A phenylalanine in a loop of the target, a DUF1652 domain-containing protein, marks a site that spans a helix and a neighbouring strand. An 87-residue minibinder is modelled against it.

Target: MNAQPRTDAWAANNAHSTVHYRLQAEAEPDSLCRVLNLFALQFLTPHSVQVSQQHDWLDIEVGIGGLSWHRAEVIAQKLRNLVCVGEVSLTNLQRVELAVV

Starting binder: PDEEFERFAREEGVRLVRAIRRELEVDGRIFFRIGAGAFLAPDGRITLIFRGTASRPMSRREKEEANRLDLEVAREATEAAFEAARQ

A model of the two together, with the target as the first chain:
């Protein structure tokens, strides 16, 4: 997937750091919603989500702005505790500066 | 947002099987928009893309509404993708 430019008003309102989660979840209809519900319980609204299926797994990428690294790590551990979730990794990206196109 | 999803489908060689757009408003002013695209590759692989946009910072109550809508859209897009993959 090609990166989308971040030139909308929402991008301007979220000029702070973006945390990017990458995780694997069971390839079942409810898996994405279970992941997203965890963020919702933390009053976090992802600005981007992308899902790609690989055999029996979904590769899920979630971008969230305005989240401290410490809090992001706590949430990553909570994600790992979900039965439907396997590997979780995270990075700290300045999406405005990194979305070149 | 439908133009973005149609472009993605052409560039990646996948079929756009569902495009969803939803909005939230207060006092006639939209404060949150979400768009979702569900895609199916010729080999049956699923792709979903979600884009959420707030026009201003949201209150706690507004975040709760946006997150409820996010989950509704995610469920609809996911179901459409899995249904399409079965056919």
């Amino acid at each position: 997937m090609n990166a989308q430019p971040r030139t909308d008003a929402w991008a301007a309102n979220n000029a702070h750091s973006t945390v990017h989660y990458r995780l694997q979840a069971e390839a079942e209809p409810d898996s994405l919603c279970r992941v997203l519900n965890l963020f919702a319980l933390q009053f976090l609204t992802p600005h981007s989500v992308q899902v790609s299926q690989q055999h029996d797994w979904l590769d899920i990428e979630v971008g969230i702005g305005g989240l401290s690294w410490h809090r992001a790590e706590v949430i990553a551990q909570k994600l790992r505790n979900l039965v439907c979730v396997g590997e979780v990794s995270l990075t700290n990206l300045q999406r405005v500066e990194l979305a070149v196109v | 947002p439908d133009e973005e999803f149609e472009r993605f489908a052409r560039e990646e060689g996948v079929r756009l099987v569902r495009a969803i757009r939803r909005e939230l408003e207060v006092d006639g002013r939209i404060f949150f928009r979400i768009g979702a695209g569900a895609f199916l590759a010729p080999d049956g692989r699923i792709t979903l893309i979600f884009r959420g946009t707030a026009s201003r910072p949201m209150s706690r109550r507004e975040k709760e509404e946006a997150n409820r809508l996010d989950l509704e859209v995610a469920r609809e897009a996911t179901e459409a993708a899995f249904e399409a993959a079965r056919q």

The binder's third strand pairs with the target's backbone from His47 to Gln53, while its second helix lies across target residues from Ala27 to Thr45. All structures and changes in binding here come from a structure prediction model's assessment of each variant's interface, not from measurement. Each trial mutates the parent, the best design so far.

What does N67W do? The binder's Asn67, in the second helix, rests against the target's Ala40 and Thr45 and hydrogen-bonds to the latter.

Prediction: The variant is far less likely to bind, and the model cannot place it reliably. Tryptophan is probably too bulky for this spot and unable to reproduce the small amide's hydrogen bond.

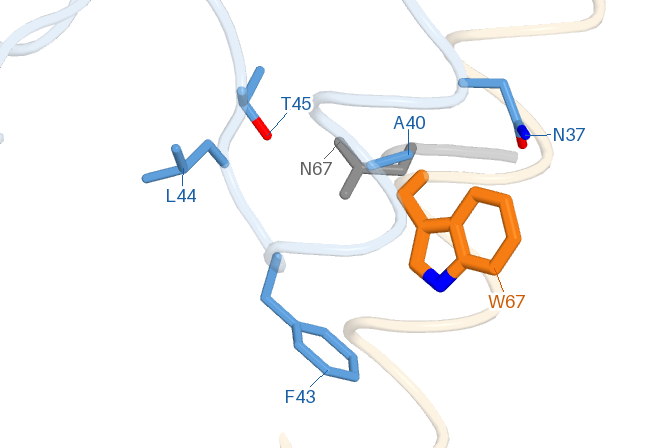
N67W, with the old side chain gray, the new one orange, and target residues including Ala40 and Thr45 blue. Dashes in these pictures mark polar contacts in a single prediction; the discussion ignores those that don't recur across predictions.

How does M58N fare, given that the binder's loop residue Met58 only grazes the target's Thr45?

Prediction: Binding becomes much less likely, with no dependable pose. So faint a contact does not explain the loss; methionine may support the binder's own loop.

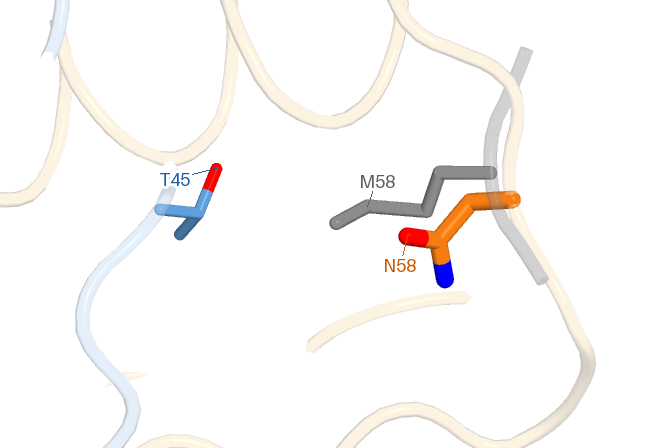
M58N beside the target's Thr45.

What follows from F8L+F82R? In the binder, first-helix Phe8 has no steady target contact, while second-helix Phe82 covers the target's Ala27, Glu28 and Pro29.

Prediction: The model finds this variant far less likely to bind and settles on no pose. Arginine may be a poor substitute for a ring lying against proline, but either mutation could be responsible.

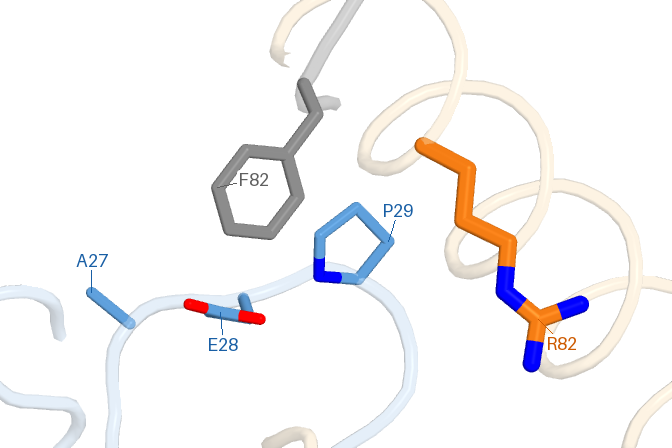
F82R near the target's Ala27, Glu28 and Pro29.

What about R56I, at a binder loop arginine with no lasting target contact?

Prediction: It is less likely to bind. The binder docks differently, with Ile56 against the target's Ala76, Gln77, Val88 and Leu90, and its backbone hydrogen-bonded to Arg80 and Val88 there. An exposed hydrophobic side chain may favor this competing surface.

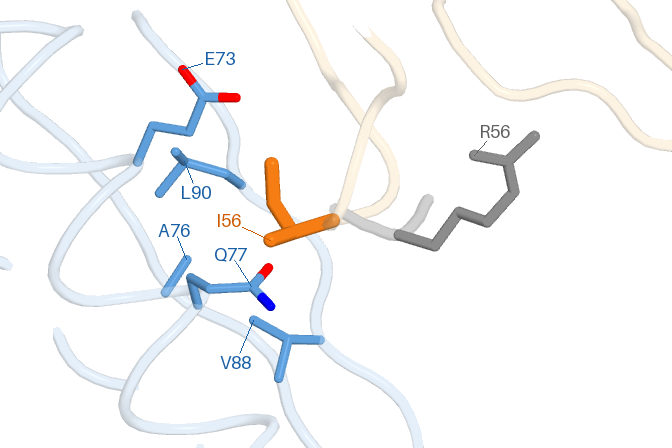
R56I with the target's Ala76, Gln77, Val88 and Leu90.

How does A54T+D70E compare with the parent? The binder's third-strand Ala54 makes no consistent target contact, and its second-helix Asp70 brushes the target's Pro46.

Prediction: The pair leaves the binder far less likely to bind, without a reliable placement. These sparse contacts offer no explanation, and the two effects cannot be separated.

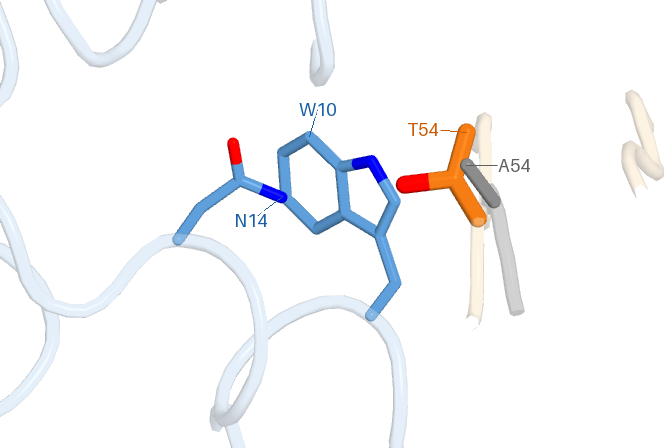
A54T overlaid on the parent's pose, with the target's Trp10 and Asn14.

What happens with R60L, where the binder's second-helix Arg60 leans on the target's Phe43?

Prediction: By the model, this design is more likely to bind. Leu60 keeps the contact with Phe43, plausibly giving the ring a nonpolar partner without a charge to accommodate. R60L is carried forward into the parent.

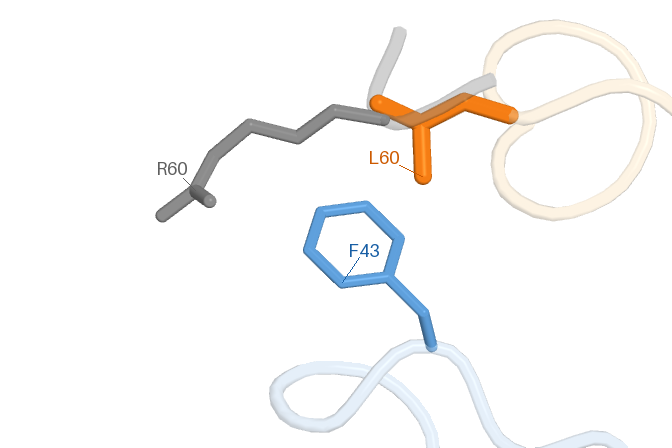
R60L beside the target's Phe43.

What does R75Y+F82L do to the second helix's contribution? The binder's Arg75 lightly touches the target's Cys33, and its Phe82 sits on the target's Ala27 to Pro29.

Prediction: The variant is much less likely to bind, and its pose is uncertain. Leucine may cover that loop less well than a flat ring, though the tyrosine could also be at fault.

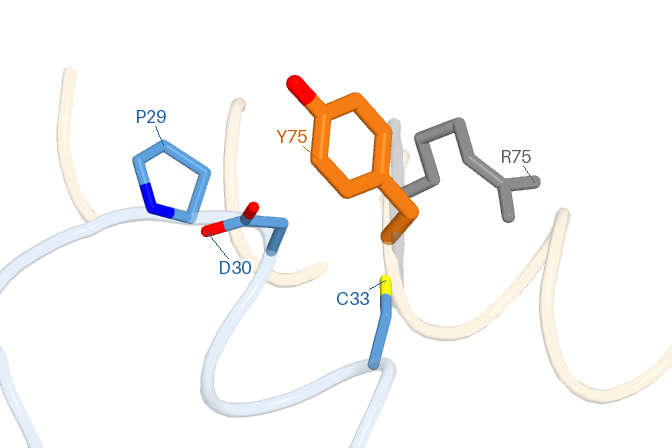
R75Y with the target's Pro29, Asp30 and Cys33.

How does R51V+R56T turn out? The binder's third-strand Arg51 lies against the target's Ser48; its loop residue Arg56 has no regular partner on the target.

Prediction: Binding is far less likely. Neither new residue holds a target contact, the pose shifts, and the binder's Gly52 loses its backbone hydrogen bond with the target's His47. Arg51 may steady this end of the strand pairing, although this trial does not isolate it.

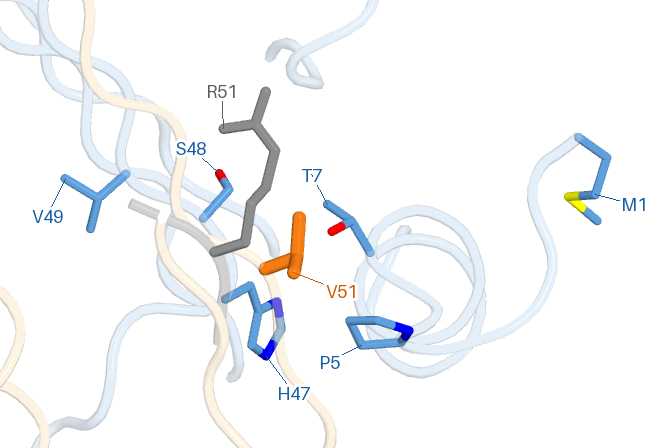
R51V with target residues including His47, Ser48 and Val49.

And R51K alone, which keeps the positive charge on the binder residue touching the target's Ser48?

Prediction: This too is far less likely to bind. Lys51 only skims the target's His47 and Ser48, and the binder's Ile46 loses a hydrogen bond from its backbone to the target's Gln53. Arginine's reach or flat tip seems to matter beyond its charge.

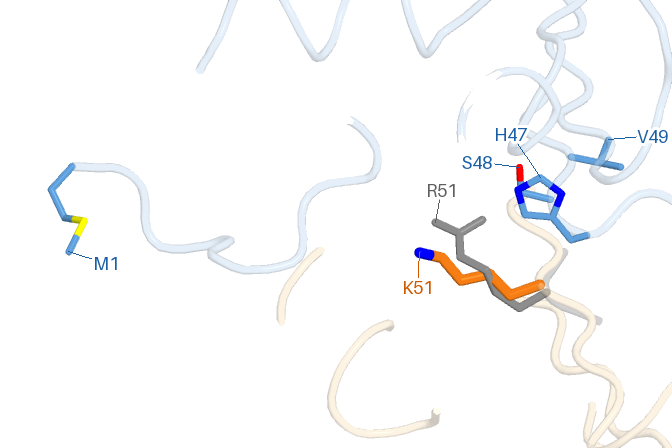
R51K near the target's His47, Ser48 and Val49.

What comes of A54V, at a third-strand binder alanine with no steady hold on the target?

Prediction: The model makes binding much less likely. In a different pose, Val54 meets the target's Trp10 and Trp69 and pairs with its Leu90 backbone. Added hydrophobic bulk may encourage docking elsewhere.

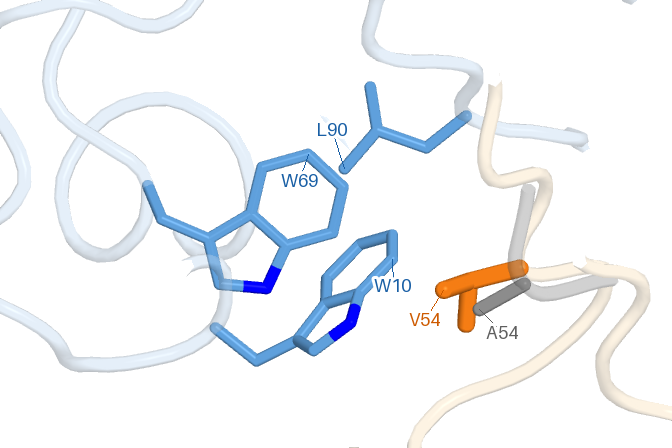
A54V with the target's Trp10, Trp69 and Leu90.

What is the effect of L48M+A54G in the third strand? The binder's Leu48 both packs and pairs its backbone with the target's Val51, while its Ala54 has no stable contact.

Prediction: The design is far less likely to bind, and no trustworthy pose emerges. Both replacements add flexibility and might loosen the strand, but neither is tested alone.

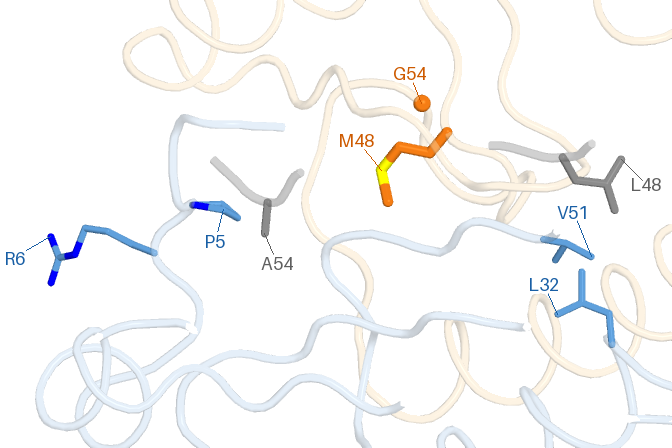
L48M+A54G with target residues including Leu32 and Val51.

How does F50L fare? The binder's third-strand Phe50 contacts the target's Leu32 and Val49, sharing a backbone hydrogen bond with the valine.

Prediction: The leucine variant is more likely to bind and becomes the parent. Leu50 retains both interactions with Val49 but gives up Leu32. The contacts alone do not explain the gain; a smaller hydrophobic residue may let the strands sit together more comfortably.

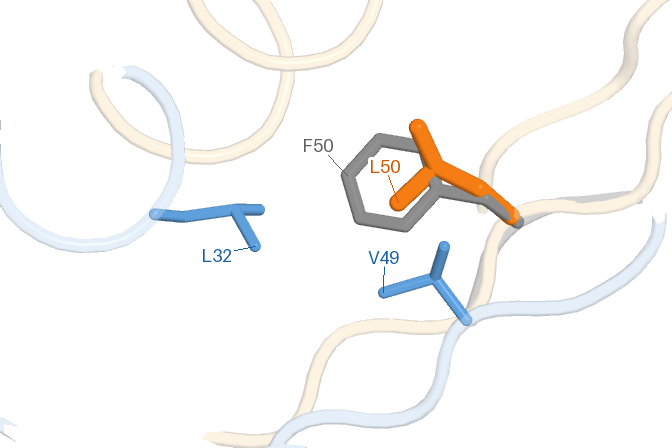
F50L beside the target's Leu32 and Val49.

What does T47Y+G52M bring? On the binder's third strand, Thr47 grazes the target's Val51 and Ser52, and Gly52 pairs with the backbone of the target's His47.

Prediction: Binding becomes far less likely. The binder relocates, putting Tyr47 on the target's Glu97 and Met52 against its Ala9, Trp69 and Asn92, with a backbone hydrogen bond to the last. Either large side chain might obstruct the original pairing.

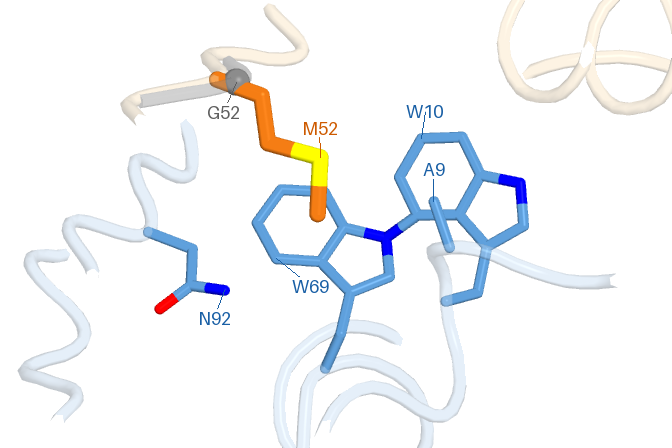
G52M with the target's Ala9, Trp10, Trp69 and Asn92.

What about R75S+F82I? In the binder's second helix, Arg75 just reaches the target's Cys33, and Phe82 rests on the target's Ala27 to Pro29.

Prediction: The variant is much less likely to bind and lacks a convincing pose. Every pair that removes Phe82 has fared this way, suggesting that the ring matters, though a second mutation always accompanies its loss.

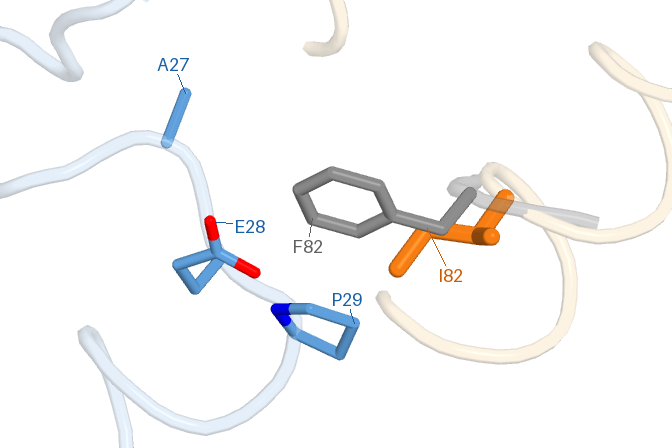
F82I near the target's Ala27, Glu28 and Pro29.

How does F8N+I46T compare? The binder's first-helix Phe8 now brushes the target's Gln50, while its third-strand Ile46 lies against the target's Gln53 and hydrogen-bonds to it through the backbone.

Prediction: By the model, it is far less likely to bind, with no secure placement. Two hydrophobic residues turn polar, which could weaken the binder's fold, its packing on Gln53, or both.

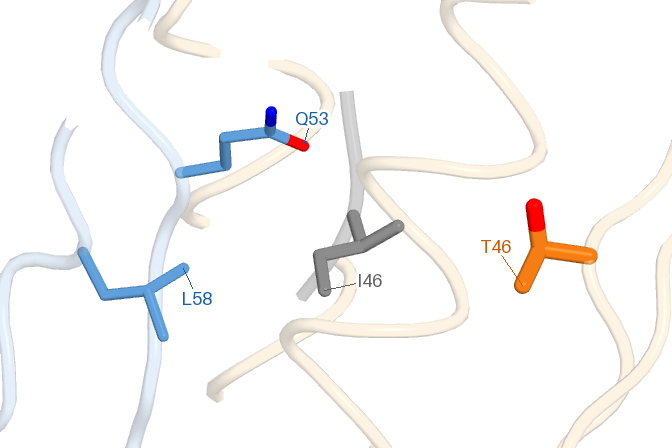
I46T with the target's Gln53 and Leu58.

What follows from G52A+D70Y? The binder's third-strand Gly52 shares a backbone hydrogen bond with the target's His47, and its second-helix Asp70 scarcely reaches the target's Leu36 and Pro46.

Prediction: This variant is more likely to bind, and both mutations are kept. Ala52 preserves the bond to His47. Tyr70 nestles against the target's Leu36, Thr45, Pro46 and Val49 and hydrogen-bonds to the Pro46 backbone, while the binder's Asn67 stops packing against Thr45. Tyrosine's ring and hydroxyl appear to suit this largely nonpolar patch, but the gain belongs to the pair.

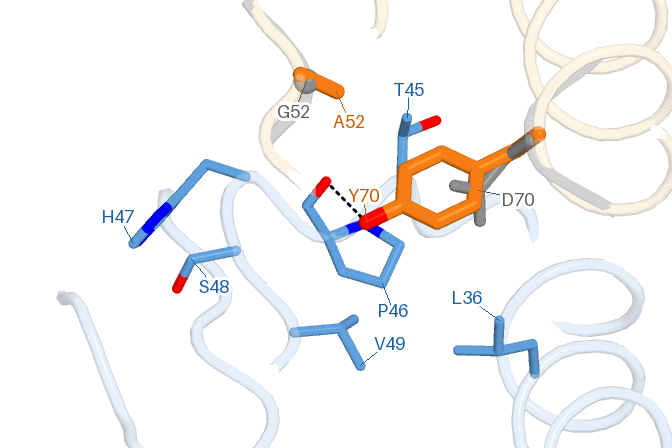
G52A+D70Y with the target's Leu36 and Thr45 to Val49.

The best design overall carries F50L+G52A+R60L+D70Y. By the model, it is far more likely to bind than the starting binder, and its interface is predicted with confidence.

Final binder: PDEEFERFAREEGVRLVRAIRRELEVDGRIFFRIGAGAFLAPDGRITLILRATASRPMSLREKEEANRLYLEVAREATEAAFEAARQ

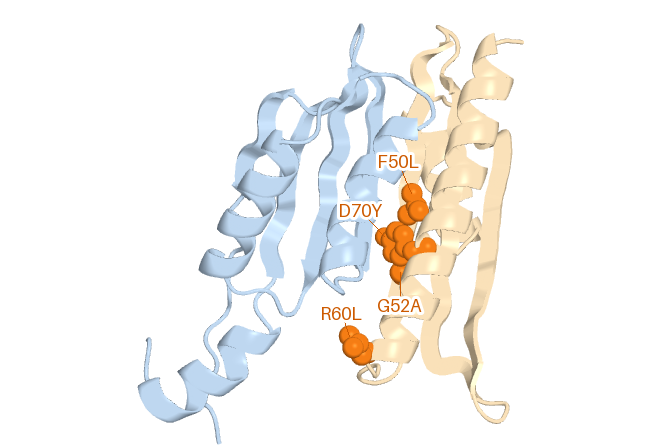
The whole final complex, with the target pale blue, the binder pale orange and the side chains that differ from the start as orange spheres.

The predictions favor a binder strand whose positions 46, 48, 50 and 52 pair with the backbone of the target's Gln53, Val51, Val49 and His47. They favor isoleucine or leucine at the first three, a small residue at 52, and arginine at 51 against the target's Ser48.

Along the binder's helix, they favor leucine at 60 on the target's Phe43, a compact hydrogen-bonding asparagine at 67 by the target's Thr45, and leucine at 71 on the target's helix. Tyrosine at 70 by the target's Pro46 and phenylalanine at 82 over its Pro29 also look useful, on the evidence of paired mutations.

The predictions argue against great bulk at binder position 67, probably also at 52, and against lysine in place of Arg51. They also discourage treating binder positions 54, 56 and 58 as free to change: these hardly meet the target, yet valine at 54 or isoleucine at 56 sends the modelled binder elsewhere, and asparagine at 58 leaves it without a reliable pose.